# Antibody side chains at the surface of a clostridial ThiS family protein

The starting design is an antibody Fv that sits across the strands and loops of a ThiS family protein from Clostridia. Its heavy CDR2 covers a largely hydrophobic patch, while light CDR1 and CDR3 lie along the target's N-terminal strands.

Target: MNITVQLYPPLKFPDGAEYHQLEVKEGLSIGDLLKRLEAEGAFGDYSYQAVFAMVENDVAINDYILKAGQTVKILLRPAGG

Starting design: VH: QVHLQQSGAELMKPGASVKISCKATGYTFTKSILEWVKQRPGHGLEWLGEIFPIFSLAHYNEKFKGKATFTTDTSSNTAYMQLSSLTSEDSAVYYCSRWDASAGEYYWGQGTSVTVSS VL: DIVMTQATPSIPVTPGESVSISCRSNKSLVNADGSSELYWFLQRPGQSPRLLIFRGSNRASGVPDRFSGSGSGTAFTLRISRVEAADVGIYFCLQSLGTTYTFGAGTKLELK

Computed backbone of the complex, before any changes:
Amino acid sequence: MNITVQLYPPLKFPDGAEYHQLEVKEGLSIGDLLKRLEAEGAFGDYSYQAVFAMVENDVAINDYILKAGQTVKILLRPAGG
Amino acid sequence: QVHLQQSGAELMKPGASVKISCKATGYTFTKSILEWVKQRPGHGLEWLGEIFPIFSLAHYNEKFKGKATFTTDTSSNTAYMQLSSLTSEDSAVYYCSRWDASAGEYYWGQGTSVTVSS
Amino acid sequence: DIVMTQATPSIPVTPGESVSISCRSNKSLVNADGSSELYWFLQRPGQSPRLLIFRGSNRASGVPDRFSGSGSGTAFTLRISRVEAADVGIYFCLQSLGTTYTFGAGTKLELK
Repeated sequence: MNITVQLYPPLKFPDGAEYHQLEVKEGLSIGDLLKRLEAEGAFGDYSYQAVFAMVENDVAINDYILKAGQTVKILLRPAGG
Repeated sequence: QVHLQQSGAELMKPGASVKISCKATGYTFTKSILEWVKQRPGHGLEWLGEIFPIFSLAHYNEKFKGKATFTTDTSSNTAYMQLSSLTSEDSAVYYCSRWDASAGEYYWGQGTSVTVSS
Repeated sequence: DIVMTQATPSIPVTPGESVSISCRSNKSLVNADGSSELYWFLQRPGQSPRLLIFRGSNRASGVPDRFSGSGSGTAFTLRISRVEAADVGIYFCLQSLGTTYTFGAGTKLELK
């Protein structure tokens, strides 16, 4: 299934892009997506635990199961939070 | 029923700052994005940016960085926008808005008129 | 930034006519589900904008079926059949695919 992922500064994909369409397995959770993006270098030195996700403009917890065609926005949590 | 209630009209002098409010009801304020839009006669609609209330994080249209500052008070479900160093170009109607993808609805406040005297 | 162009600033219309309003982007607006992140709004005089069409072709709740959105990628059309006096106002397109959202300049629909 395909999803759109938008990374908000300072986060960016390794190619410098702010958004990509990604092919992912059905049943992928937000937590799994964040771990994959960390492994691909999208978070630079930040841990996947330092970010939060929005799905279709609503806050999503790590156990949220993604659906085809959804847009995921990923932002760095503020320091001290 | 989602409702966005904005503060009243503002008459301002050049060089001053103004802060307008948008009170949200009918949804969980901290879980959703809220946007700000400027409408100046003859210039149409301009998207100023958005706020993520869960952490009070703002994302700005680059054109308006340094002009607009977004904040929230989650205890009162209220978003704020401050405009600094006002000029006549800041005279406009300002809207808060929210896209709800699950409902297929775009909600708008009633608008706040800001007039900067020359 | 994605630039949205509404080339026609004003369209005079007689009630009962059908009209089309165009919007173009300089980049494809196609999302992962094959839809376009393109929205149409009507702003009647003295009112806030009202959503008509979301994601290229979906009518918002309460919008009559005489409004339809079509187009793909970079070229979009809002069609209004059997125009009514209440349809007078300014029509805007909005894109939300990029991280900075942009509006078209608007097309005013006015009675002849």

All structures and outcomes here come from computer prediction, not from experiments. Numbering runs sequentially along each chain. Antibody residues are marked heavy or light, and the others belong to the target. Each mutant is built on, and compared with, the best design so far, called the template.

## The heavy-chain patch and light CDR3

The first mutant is heavy I33T/F52W. Heavy I33 rests against M54, N57 and K73, and heavy F52 against Y8, M54 and L75. The pair is predicted to diminish binding greatly. The antibody has no reliable placement, so the new contacts are unknown. A smaller, more polar threonine and a bulkier tryptophan could each disturb the packing around M54.

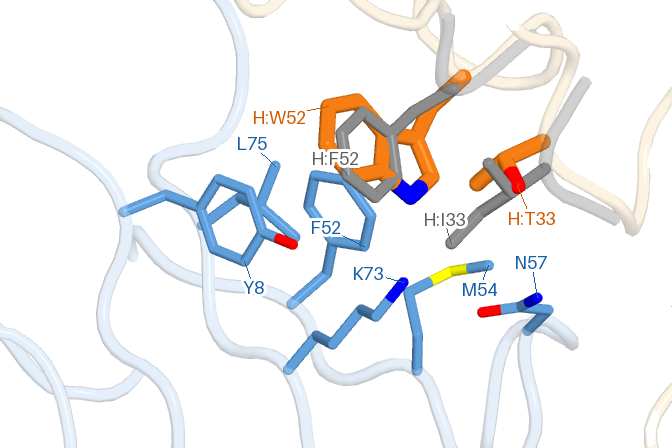
Heavy I33T/F52W near target Y8, M54, K73 and L75, with old side chains in gray, new ones in orange and target residues in blue. Here and below, any dashes link polar atoms that lie close in one sampled model; a bond that most other predictions lack is treated as absent in the text.

Heavy E50D shortens a glutamate that lies against Y8, hydrogen bonds to it and forms a salt bridge with K73. This mutant is expected to be a weaker binder. Aspartate only grazes Y8, and the salt bridge is gone. The charge is unchanged, so the likely problem is reach.

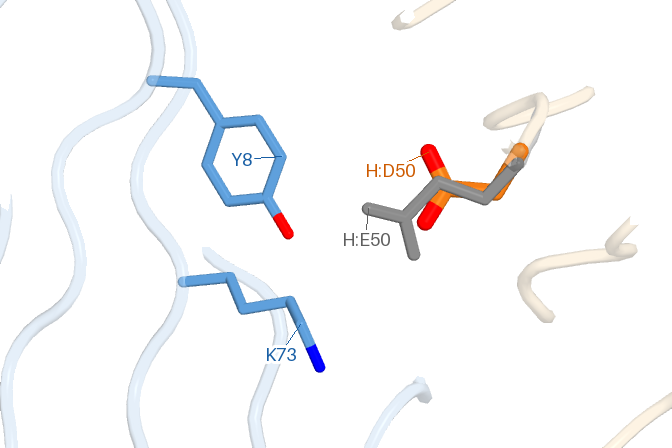
Heavy E50D with target Y8 and K73.

Light L97I/Y101Q alters CDR3, where light L97 touches Y19 and makes a backbone hydrogen bond to Q6, and light Y101 hydrogen bonds to K73. These changes are predicted to boost binding, and the mutant becomes the template. Isoleucine keeps the leucine's contacts, glutamine finds no lasting partner, and heavy E50 loses its salt bridge with K73. The contacts don't explain the gain, but they suggest that polar bonds to K73 are dispensable.

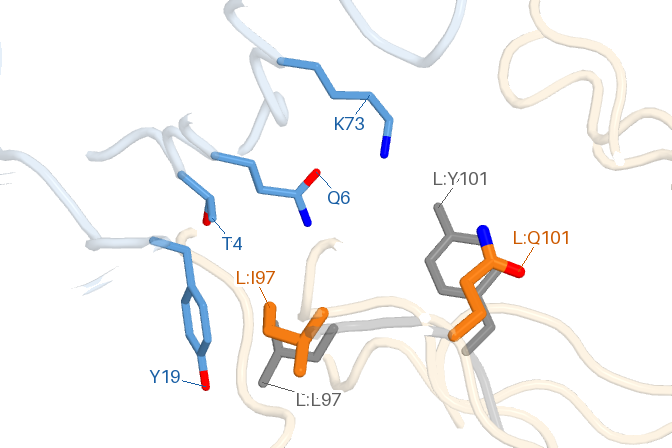
Light L97I/Y101Q with target Q6, Y19 and K73.

Heavy K31R is next, together with light T99A. The lysine touches V59 and bonds to it backbone to backbone, while the threonine touches Y8 and hydrogen bonds to E18. A weaker binder is expected. Arginine keeps the backbone bond and adds a salt bridge with D58, but alanine merely brushes E18, and heavy I33 loses contact with K73. Losing the threonine's hydroxyl may cost more than an exposed salt bridge returns.

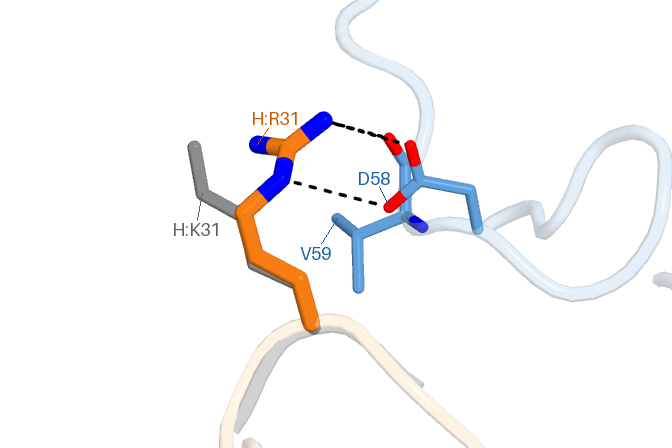
Heavy K31R with target D58 and V59.

Heavy F52W now comes alone, replacing the ring that sits among target Y8, F52, M54 and L75. Predicted binding diminishes sharply. Tryptophan touches the same residues, but heavy F55 loses R77 and heavy A101 loses E56. The larger ring probably props the surrounding loops away from the target.

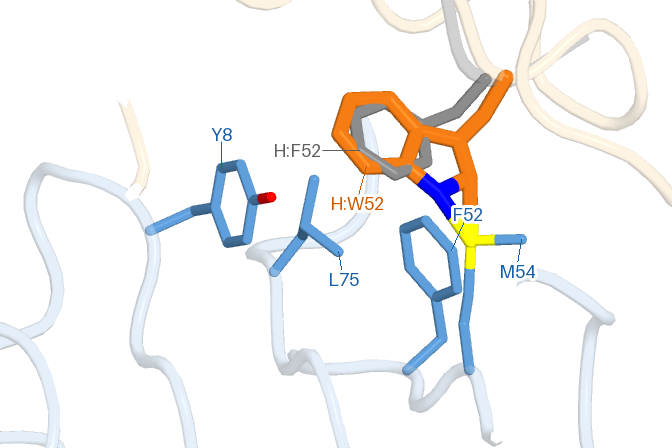
Heavy F52W among target Y8, F52, M54 and L75.

## Light CDR1 and the heavy CDR2 rings

Light N31L replaces an asparagine that hydrogen bonds to T4 and T71 and, through its backbone, to Q21. The mutant is expected to be a stronger binder and takes over as the template, keeping light L97I/Y101Q. Leucine gives up the threonine hydrogen bonds, nestles against T4 and retains the Q21 bond, while light T99 gains contact with P9. Threonine has a methyl group as well as a hydroxyl, so covering it with a nonpolar side chain may pay better than hydrogen bonds that compete with water.

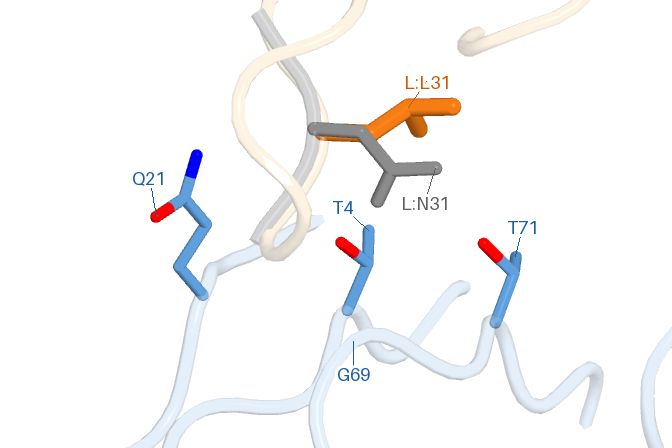
Light N31L with target T4, Q21 and T71.

In heavy S32A/F52N, the serine only skims M54 and N57, while the phenylalanine fills the hydrophobic patch. The combination is predicted to diminish binding severely. The antibody docks differently, with asparagine bonding to the backbone of E23 and alanine just reaching that residue. Removing the ring probably removes an anchor, although the serine change may contribute.

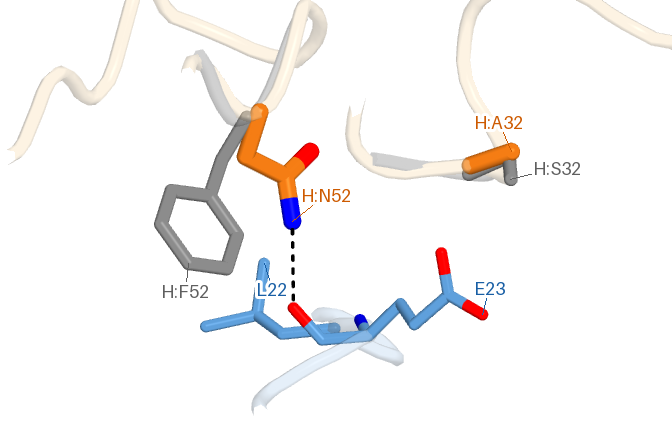
Heavy S32A/F52N near target L22 and E23, with the template superimposed on the mutant's placement.

Heavy F55D swaps out the ring that lies against target F52, R77 and P78. The expected result is a much weaker binder, with no dependable docking position. Aspartate might seem a natural partner for R77, but this site probably needs a broad nonpolar face against the target's aromatic and proline rings.

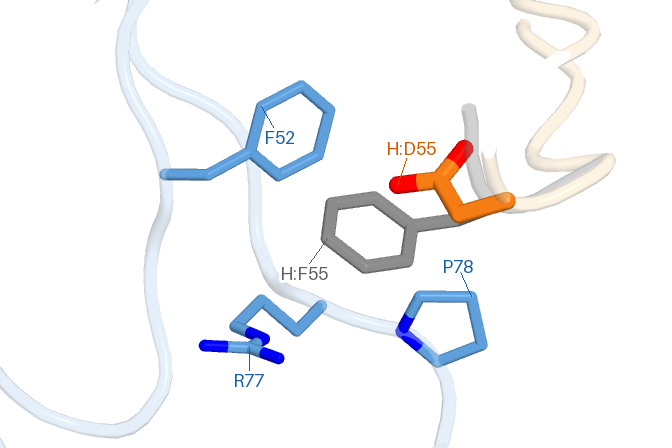
Heavy F55D beside target F52, R77 and P78, with the mutant superimposed on the template's placement.

## The E18 loop and the edges of the patch

Light G98D/T99A changes a glycine in faint contact with Q6, E18 and Y19, and a threonine that touches Y8, P9 and E18 and hydrogen bonds to E18. Binding is predicted to diminish greatly. Aspartate lands near the negative E18, alanine keeps only Y8, and heavy I33 loses K73. Charge repulsion probably compounds the loss of the hydrogen bonds.

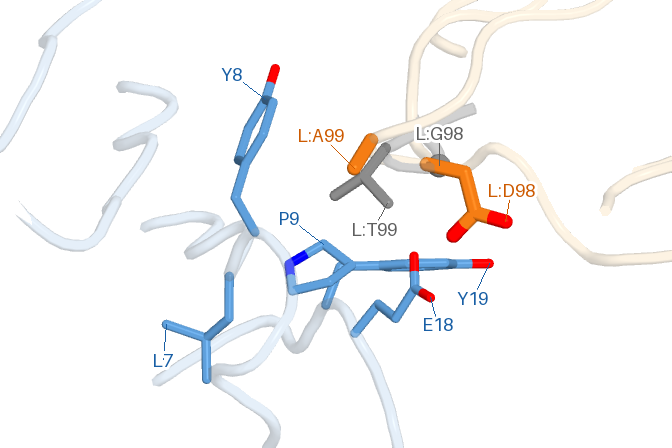
Light G98D/T99A with target Y8, P9, E18 and Y19.

Heavy I33L/H59D alters the isoleucine over M54, N57 and K73 and the histidine beside Y8. This is expected to be a far weaker binder. Leucine loses M54 and light T99 loses its packing with E18, although aspartate still touches Y8. New bonds from heavy S32 to the N57 backbone and heavy R98 to D58 apparently don't compensate. Poorer coverage of M54 or a charge against the Y8 ring could be responsible.

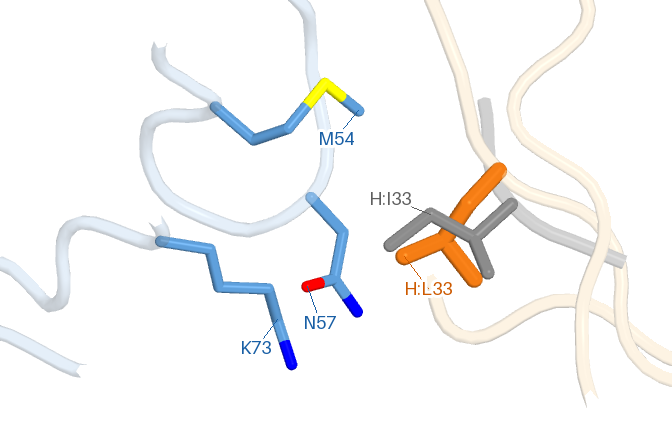
Heavy I33L with target M54, N57 and K73.

Heavy I54F/L57Y puts rings in place of an isoleucine touching V59 and a leucine touching target F52, L75 and P78. The changes are predicted to diminish binding by a wide margin. Phenylalanine keeps V59 and tyrosine keeps L75 and P78, but the tyrosine misses target F52, and heavy A101 loses E56. Extra bulk may stop the loop from seating closely.

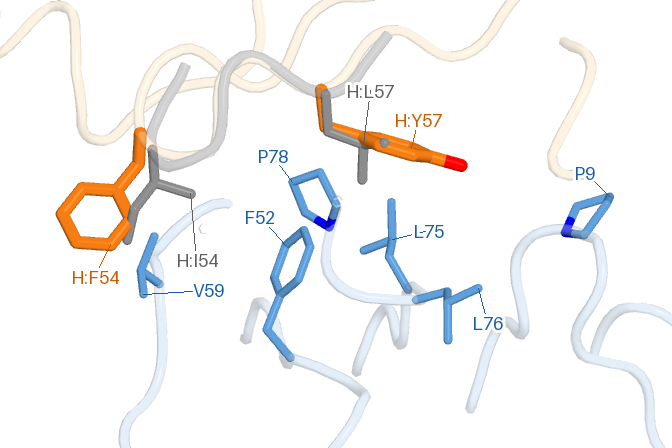
Heavy I54F/L57Y with target F52, V59, L75 and P78.

## The CDR1 loops and the rim

Light L31D/T99S changes the leucine against T4 and the threonine against Y8, P9 and E18. A much weaker binder is expected. Aspartate makes only glancing contacts and loses the backbone bond to Q21. Serine keeps Y8 and a hydrogen bond to E18, but not P9. Light G98 gains a backbone bond to Q6, while heavy I33, F55 and L57 each lose a partner. Both changes remove nonpolar surface, which may loosen the whole fit.

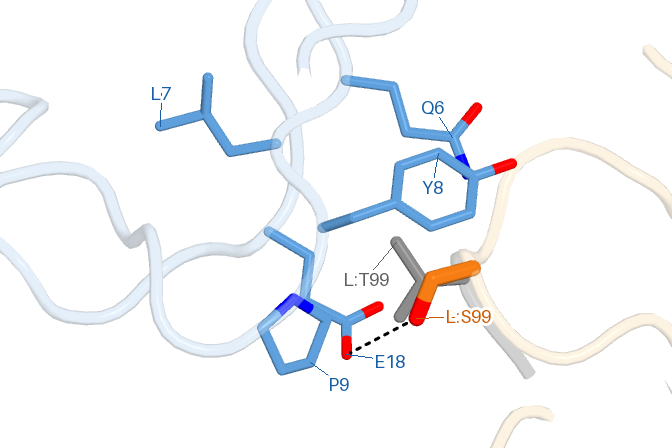
Light T99S with target Y8, P9 and E18.

Heavy S32N accompanies light L31I. The serine is at the fringe of M54 and N57, and the leucine touches T4 and bonds to Q21 through its backbone. This pairing is predicted to diminish binding. Asparagine only brushes N57 and D58. Isoleucine still touches T4, but the Q21 bond disappears, as does the contact between light A32 and Q21. Branching so near the backbone may shift the loop.

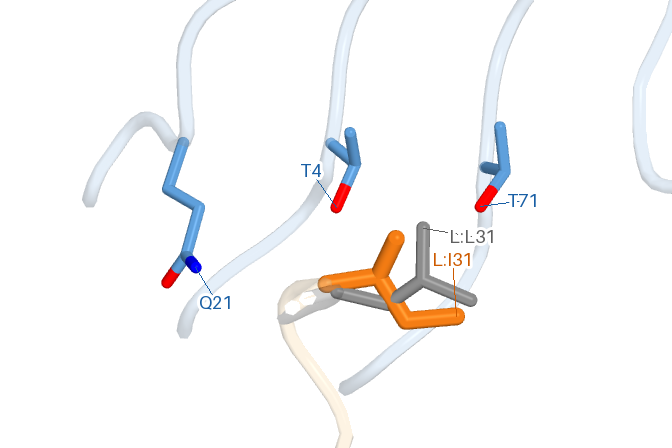
Light L31I with target T4, Q21 and T71.

Heavy K31Y/L57K replaces the lysine whose backbone bonds to V59 and the leucine against target F52, L75 and P78. The mutant is expected to be a weaker binder. Tyrosine keeps the backbone bond and leans on V59, and heavy S32 gains a hydrogen bond to D58. The new lysine, however, loses L75, and its charge is probably a poor match for this nonpolar surface.

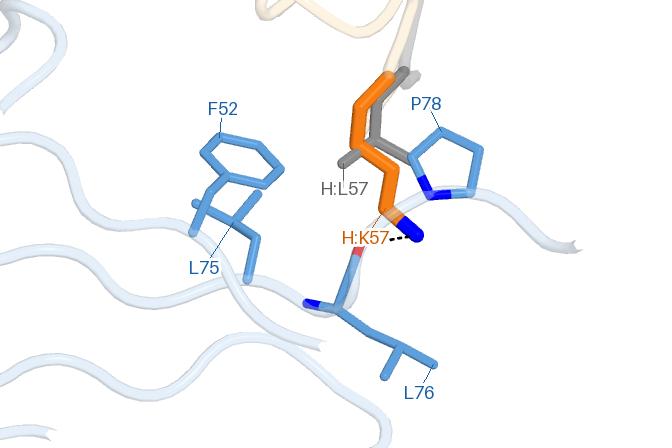
Heavy L57K with target F52, L75 and P78.

Heavy K31S with light R55K changes that same V59-bonded lysine and an arginine that forms a salt bridge with E56. Predicted binding diminishes. Both new side chains make only faint contact, so the V59 bond and the salt bridge are gone, and light T99 loses its backbone bond to E18. Lysine may lack the reach and geometry that arginine brings to E56, though the two changes can't be separated.

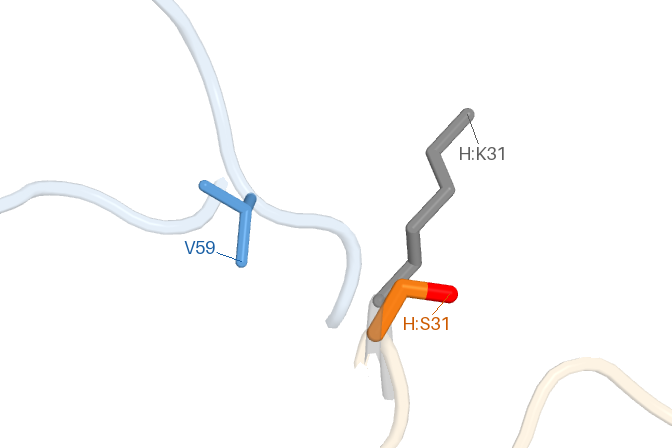
Heavy K31S with target V59.

## The whole interface

The best design carries light N31L/L97I/Y101Q with the original heavy chain. It is expected to be a much stronger binder than the starting design, and its interface is modelled with confidence.

Final design: VH: QVHLQQSGAELMKPGASVKISCKATGYTFTKSILEWVKQRPGHGLEWLGEIFPIFSLAHYNEKFKGKATFTTDTSSNTAYMQLSSLTSEDSAVYYCSRWDASAGEYYWGQGTSVTVSS VL: DIVMTQATPSIPVTPGESVSISCRSNKSLVLADGSSELYWFLQRPGQSPRLLIFRGSNRASGVPDRFSGSGSGTAFTLRISRVEAADVGIYFCLQSIGTTQTFGAGTKLELK

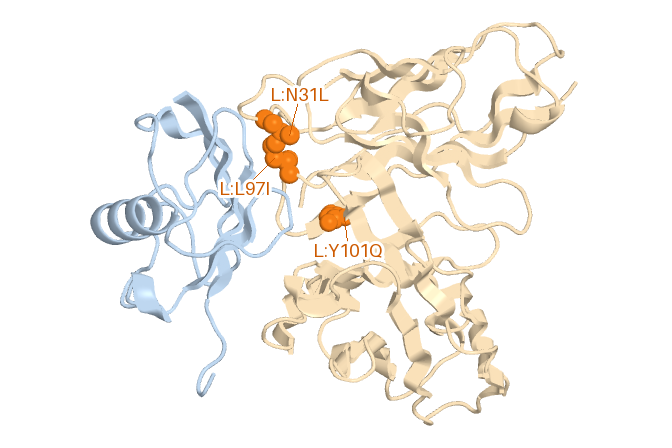
The final complex, with the target in pale blue, the antibody in pale orange and side chains that differ from the start as orange spheres.

The predictions favor a closely fitted hydrophobic center. Phenylalanines at heavy 52 and 55 cover the surface running from Y8 and M54 to P78, and heavy E50 needs its length to reach Y8. Heavy I33, I54, L57 and H59 appear worth keeping, though they change only in pairs.

On the light chain, the predictions favor leucine at 31 against T4, and I97 together with Q101. Light T99 seems to suit the P9 and E18 site by offering both a methyl and a hydroxyl. The backbone bonds to Q6, Q21 and V59 and the salt bridge from light R55 to E56 are also part of the favored arrangement.

The changes to avoid, going by these predictions, are larger rings or charges in the hydrophobic patch, an acid next to E18, and new polar bonds at the rim gained at the expense of packing.